# Mutating a minibinder against a SpaA-like domain

Target sequence: MNDTFSEVDSQSTDNANGEIIVTSVLGSGENELLQGVKINLYKINGLSPVLIESKITDEEGKVIFGGIENGCYRIIEIIDKRYFEKPKYTKWNEITIDDANKKQNLVVINKIKKLAAQNEHRI

Starting binder sequence: MSERKKIALKYLKPALAMNAEGGSFTLKEFRKKVEGEEDAEEIISSPESAEDLMEYLLKIILEDEQ

Predicted structure:
Amino acid sequence: MNDTFSEVDSQSTDNANGEIIVTSVLGSGENELLQGVKINLYKINGLSPVLIESKITDEEGKVIFGGIENGCYRIIEIIDKRYFEKPKYTKWNEITIDDANKKQNLVVINKIKKLAAQNEHRI
Amino acid sequence: MSERKKIALKYLKPALAMNAEGGSFTLKEFRKKVEGEEDAEEIISSPESAEDLMEYLLKIILEDEQ
């Protein structure tokens, strides 16, 4: 007969139930969903952000970070600077997860550099 | 939107994904990834490297926007 039923909760049930969804799009007039872009999630601790997870956008241009603890986070998109302008984050790229804000969404807009696509100034 | 732009956008996605996964990719790897797609031949027959492929795709996309 098992004696336990344990419920030893060394951490409360508020752990790890946040969710951050990032959608990356190409801002070229069609707002095409952009697969293949790396998204890094950092937790902000005041001095040195800590990388929590790195994922690549899927066929719907999305990355989903699940199981996120309460805290303050920063999203950084990594895209090849030879071909794309610096990413533009709608509103902000810093996100708070707390009991009132467990699910957060962010859209990142990418624009192609004119010089990279024409390439004629280098030849 | 032109047909060339639609095709270029279609193949930009796997090119970006392969670049993100490995930091780089070869044209041979790309061809294997898109094997079986009939409209890929127009895109992959001319470039001589992954970098040429990227520049070619982006050129098509930007030309059609203008």

The target is a SpaA-like prealbumin fold domain-containing protein from Clostridium. Helix 1 of the 66-residue binder lies along target residues Leu34, Gln35, Gly36, Ile56 and Phe84, while helix 4 meets target Arg82, Tyr83, Ile112 and Ala117.

Every structure and every effect on binding here is a computed prediction, not a measurement. Each round mutates the best design so far, called the parent sequence. Mutated positions always belong to the binder.

## Round 1

Problem: Do asparagine 19 to aspartate and leucine 62 to alanine improve predicted binding, or are they a liability?

Solution: Together, they are a liability. Asn19 only grazes target Asp80; Asp19 forms a salt bridge with target Arg82 but puts a like charge beside Asp80. Ala62 gives up most of leucine's packing against target Ile112 and Ala117. Either mutation could be responsible.

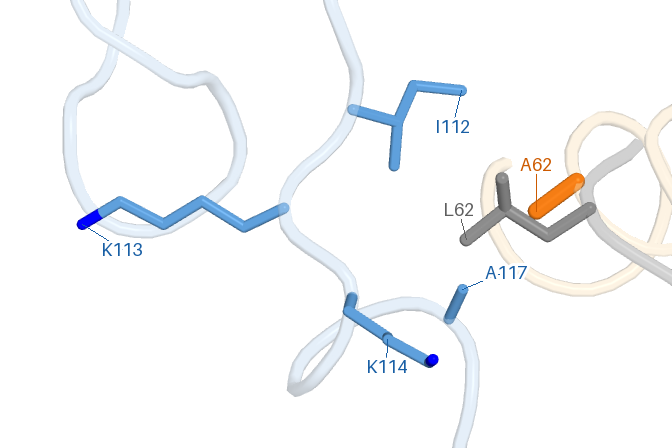
Leucine 62 (old side chain, gray) to alanine (new, orange), with target residues including Ile112 and Ala117 in blue. Here and below, any dashes link polar atoms that lie close in one sampled model; some don't hold up in repeat predictions, and the text doesn't count them.

## Round 2

Problem: With leucine 16 to isoleucine and glutamate 51 to methionine, is the binder predicted to bind more or less avidly?

Solution: Less avidly. In the parent sequence, Leu16 rests against target Leu34, Gly36 and Phe84, and Glu51 pairs with target Arg82. The variant cannot be placed reliably, so contacts cannot apportion the loss.

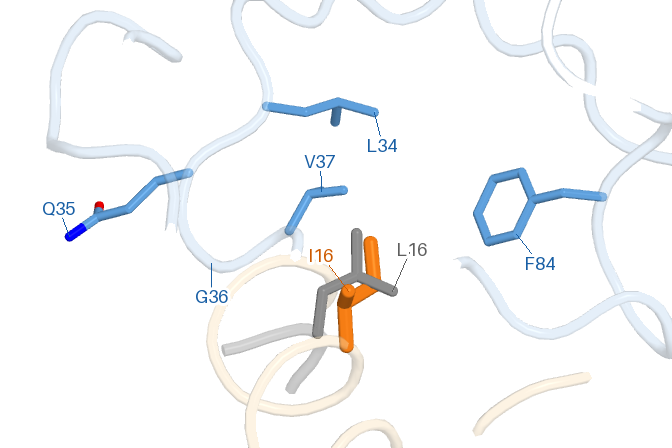
Leucine 16 to isoleucine, with target Leu34, Gly36 and Phe84.

## Round 3

Problem: Does leucine 62 to isoleucine undermine the parent sequence's predicted binding?

Solution: No, it keeps pace. Ile62 lets go of target Ala117 but stays against target Ile112, which apparently accepts either branched hydrocarbon.

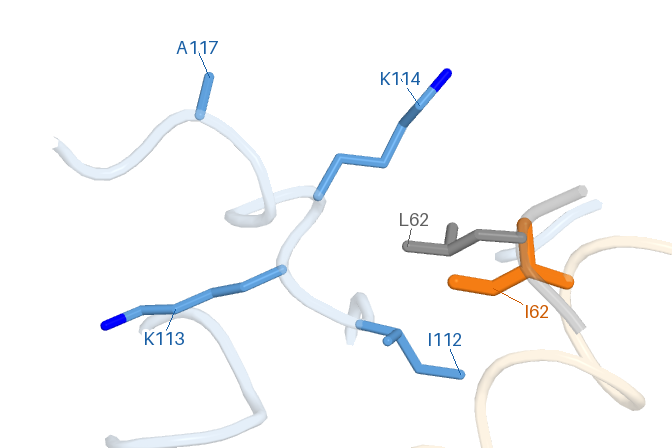
Leucine 62 to isoleucine, with target Ile112 and Ala117.

## Round 4

Problem: Does leucine 9 to phenylalanine give the target a stronger predicted partner?

Solution: No, an equivalent one. Leu9 only brushes target Leu26, whereas the larger ring reaches both Leu26 and target Glu32. More contact brings no evident gain.

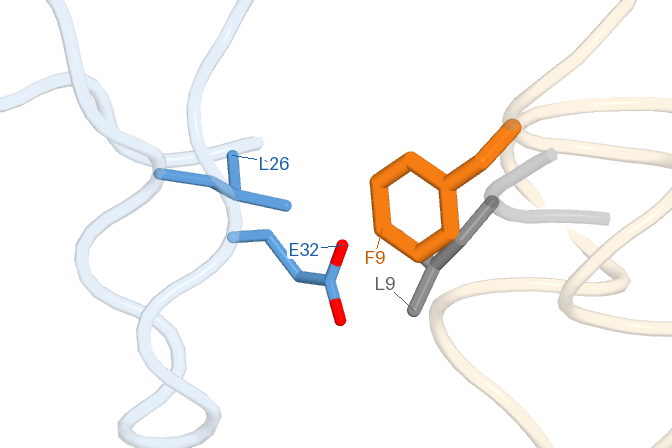
Leucine 9 to phenylalanine, with target Leu26 and Glu32.

## Round 5

Problem: Do isoleucine 7 to leucine and leucine 62 to isoleucine weaken or strengthen modelled binding?

Solution: Neither; it is steady. Position 7 makes no lasting contact with either side chain, and Ile62 again keeps target Ile112.

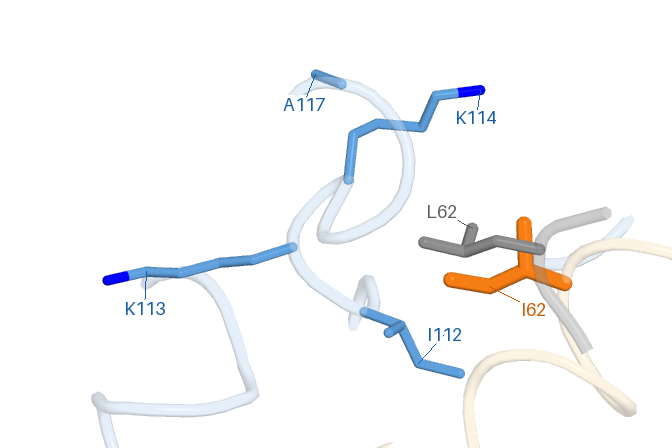
Leucine 62 to isoleucine, with target Ile112 and Ala117.

## Round 6

Problem: Is alanine 17 to threonine a predicted improvement or a liability?

Solution: An improvement, and it enters the parent sequence. Ala17 skims target Gly36, and Thr17 also skims target Gln35. Such light contacts do not really explain the gain.

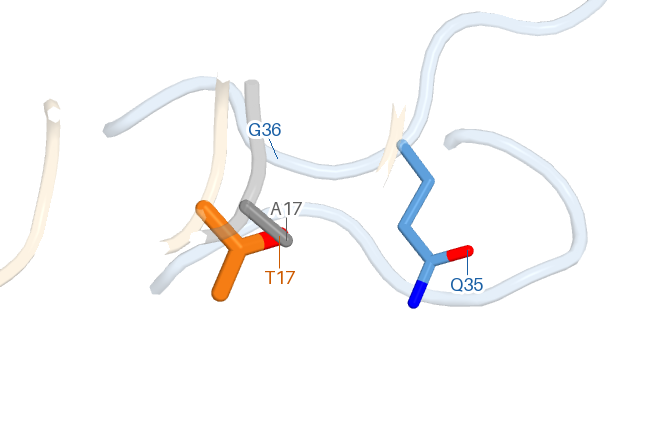
Alanine 17 to threonine, with target Gln35 and Gly36.

## Round 7

Problem: Should the alanine 20 to tryptophan variant bind more or less avidly, by prediction?

Solution: Far less avidly. Ala20 nestles against target Ile56, and its backbone hydrogen-bonds to target Lys38. Trp20 touches both but loses that bond. The ring is probably too bulky for so close an approach.

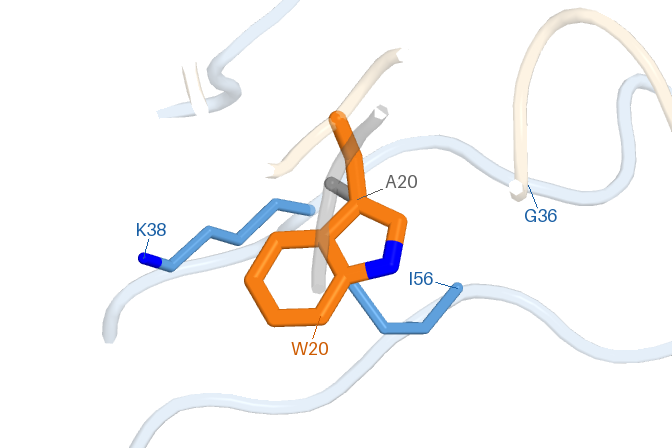
Alanine 20 to tryptophan, with target Lys38 and Ile56.

## Round 8

Problem: Does lysine 5 to asparagine undermine modelled binding?

Solution: No, it holds level. The salt bridge from Lys5 to target Glu32 disappears, as does the backbone bond from binder Ala20 to target Lys38, while binder Leu9 settles against Glu32. Neither lost interaction seems essential here.

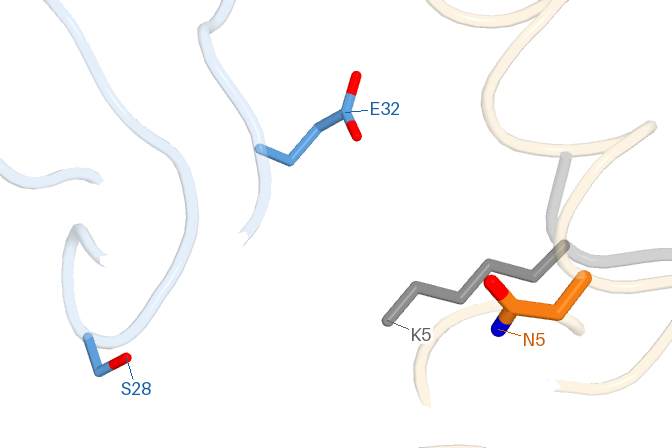
Lysine 5 to asparagine, with target Ser28 and Glu32.

## Round 9

Problem: Does leucine 16 to glutamate make a stronger predicted partner?

Solution: No, a much weaker one, with no dependable pose. Leucine covers a largely nonpolar patch at target Leu34, Gly36 and Phe84, where burying a charge is likely to be costly.

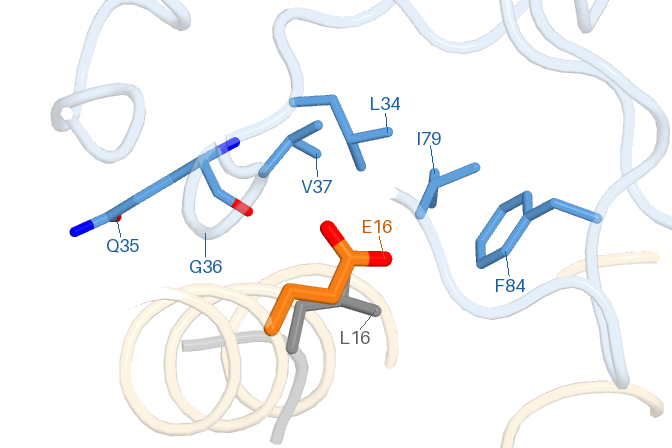
Leucine 16 to glutamate, with the variant overlaid on the earlier pose beside target Leu34, Gly36 and Phe84.

## Round 10

Problem: Do isoleucine 7 to leucine and alanine 20 to serine weaken or strengthen predicted binding?

Solution: They strengthen it, and both are carried forward. Ser20 retains alanine's contacts with target Lys38 and Ile56, and its small hydroxyl adds a hydrogen bond to the backbone of target Gly36. Leu7 stays out of contact, while binder Met1 and Leu9 meet target Glu32. Serine is the plausible contributor, but it is never tested alone.

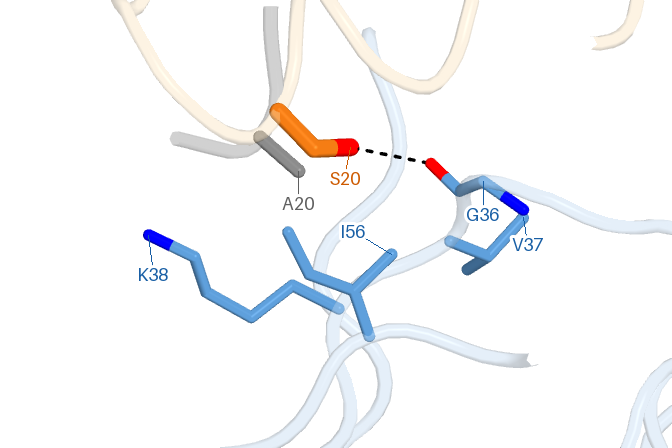
Alanine 20 to serine, with target Gly36, Lys38 and Ile56.

## Round 11

Problem: Does asparagine 19 to tryptophan improve computed binding, or is it a liability?

Solution: It improves it greatly and joins the parent sequence. Like Asn19, Trp19 hydrogen-bonds to target Asp80, but it also spreads across target Ile78, Ile79 and Asp80. Covering nonpolar surface while keeping a hydrogen bond probably explains the gain.

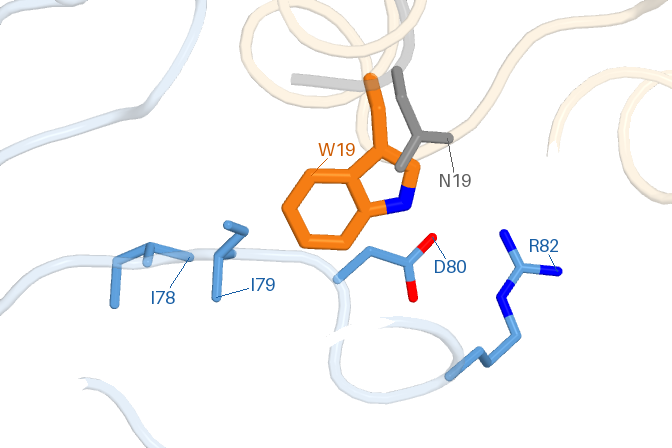
Asparagine 19 to tryptophan, with target Ile78, Ile79 and Asp80.

## Round 12

Problem: Is the methionine 54 to tyrosine variant expected to bind more or less avidly?

Solution: Less avidly. Both side chains lean on target Tyr83, and binder Lys59 loses contact with target Ala117. The contacts offer no clear cause, though flexible methionine may fit better than a rigid ring.

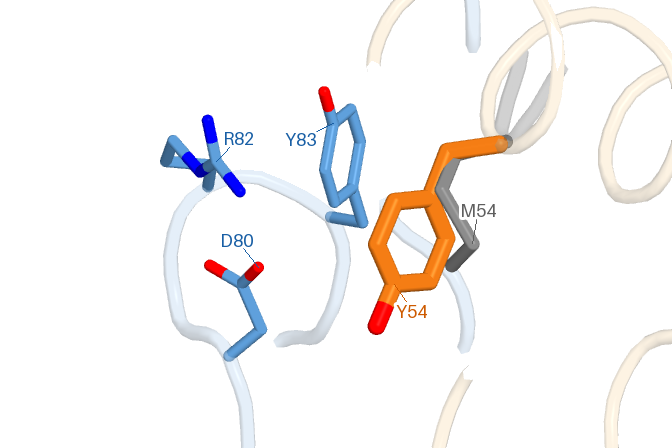
Methionine 54 to tyrosine, with target Arg82 and Tyr83.

## Round 13

Problem: Do lysine 13 to alanine and glutamate 51 to isoleucine undermine predicted binding?

Solution: Yes, severely. Ala13 still touches target Gln35, but Ile51 trades the salt bridge with target Arg82 for packing against target Tyr83. Helix 1 contacts also rearrange: Ser20 loses its bonds to target Gly36 and Lys38, while Thr17 bonds to Gly36. The pairing leaves each mutation's share uncertain.

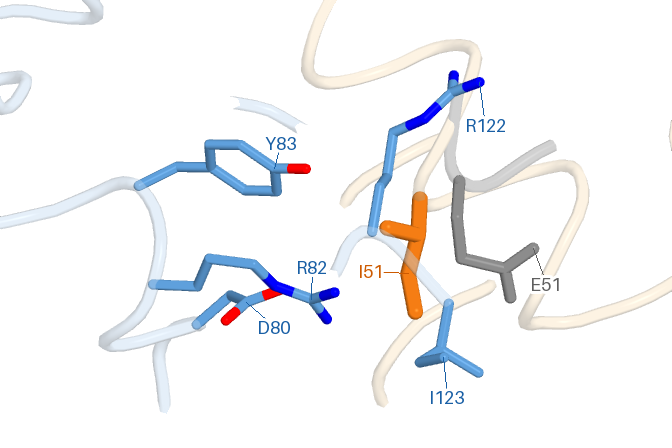
Glutamate 51 to isoleucine, with the old binder overlaid on the new pose beside target Arg82 and Tyr83.

## Round 14

Problem: Does leucine 16 to tryptophan offer the target a stronger predicted partner?

Solution: No, a far weaker one, lacking a reliable pose. Tryptophan is hydrophobic too, so the patch at target Leu34, Gly36 and Phe84 seems to demand leucine's shape as well as its chemistry.

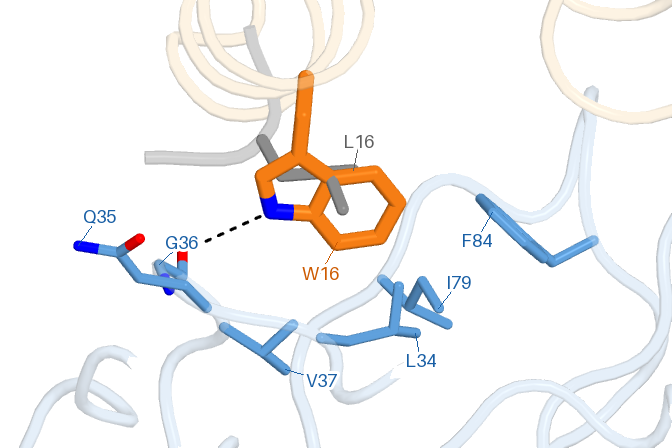
Leucine 16 to tryptophan, with target Leu34, Gly36 and Phe84.

## Round 15

Problem: In the current parent sequence, does leucine 62 to isoleucine weaken or strengthen modelled binding?

Solution: Neither. Both side chains rest on target Ile112. Binder Lys59 leaves target Ala117 at no apparent cost, so losing that contact is unlikely to explain round 12.

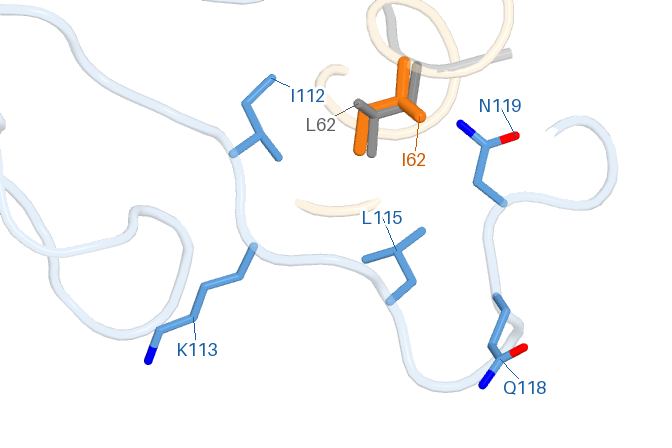
Leucine 62 to isoleucine, with target Ile112 and Lys113.

## Round 16

Problem: Does glutamate 51 to leucine help predicted binding, or is it a liability?

Solution: It is a major liability. Leu51 lies against target Tyr83, the salt bridge to target Arg82 is gone, and the binder shifts. This single mutation suggests that the charge pair anchors helix 4, consistent with rounds 2 and 13.

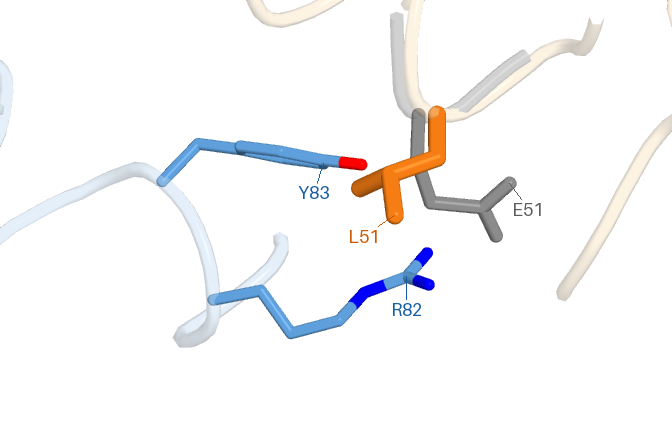
Glutamate 51 to leucine, with target Arg82 and Tyr83.

## Round 17

Problem: With lysine 5 to phenylalanine and tryptophan 19 to glutamate, is modelled binding more or less avid?

Solution: Less avid. Phe5 replaces the salt bridge to target Glu32 with packing. Glu19 pairs with target Arg82, but abandons target Ile78 and Ile79 and brings negative charge near target Asp80. Rounds 8 and 11 make position 19 the likelier cause, though it is not isolated here.

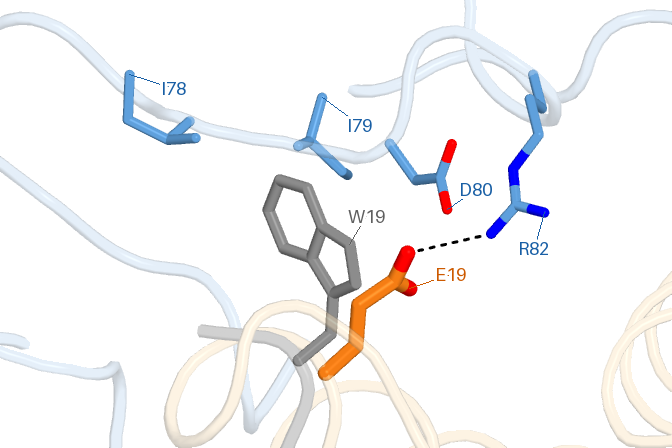
Tryptophan 19 to glutamate, with target Ile78, Ile79, Asp80 and Arg82.

## Round 18

Problem: Do arginine 4 to lysine and glutamate 38 to lysine undermine predicted binding?

Solution: No, the variant keeps pace. Neither binder position engages the target steadily before or after, which probably explains why even a charge reversal passes unnoticed.

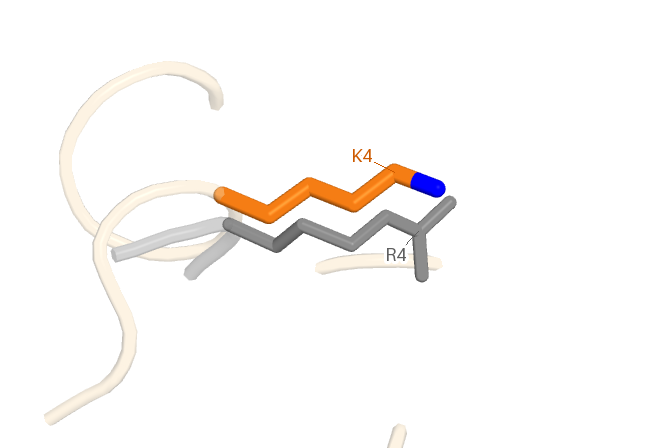
Arginine 4 to lysine, with no target residue near enough to draw.

## Round 19

Problem: Does lysine 13 to arginine yield a stronger predicted partner?

Solution: No, a comparable one. Both long, positive side chains lie against target Gln35, and arginine adds no new interaction.

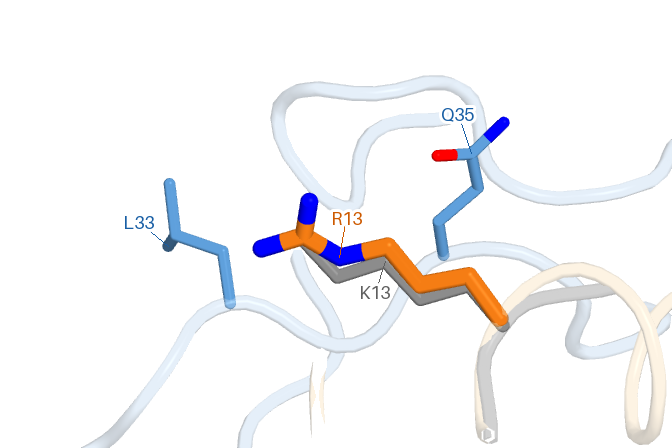
Lysine 13 to arginine, with target Leu33 and Gln35.

## What this target wants

The best design comes from round 11 and carries Leu7, Thr17, Trp19 and Ser20. It is predicted to bind far better than the start, with a confidently modelled interface.

Final binder sequence: MSERKKLALKYLKPALTMWSEGGSFTLKEFRKKVEGEEDAEEIISSPESAEDLMEYLLKIILEDEQ

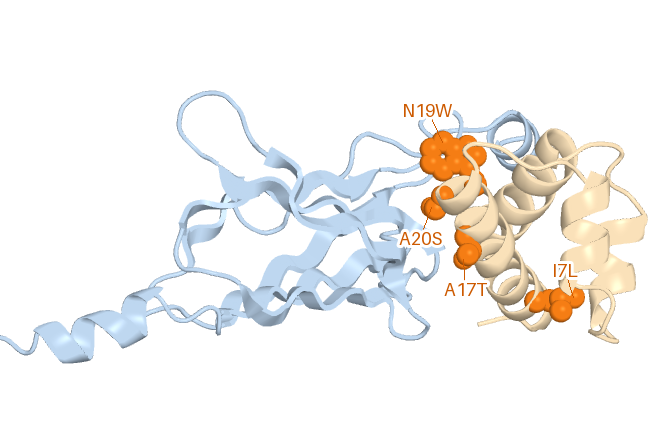
The final complex, with the target pale blue, the binder pale orange and the mutated side chains as orange spheres.

On binder helix 1, the predictions favor leucine at 16 against target Leu34, Gly36 and Phe84, and tryptophan at 19 across target Ile78, Ile79 and Asp80. Position 20 needs a small side chain, such as serine bonding to the backbone of target Gly36. Threonine is preferred to alanine at 17, for unclear reasons.

On helix 4, they favor glutamate at 51 for target Arg82, methionine over tyrosine at 54 for target Tyr83, and leucine or isoleucine at 62 for target Ile112. Binder Leu58 and Ile61 also pack against Ile112, but remain untested. Positions 5, 9 and 13 allow some variation.

The predictions argue against glutamate or tryptophan at 16, bulk at 20 and a hydrophobic replacement at 51. Acidic residues at 19, beside target Asp80, also look unfavorable, although they appear only alongside other mutations.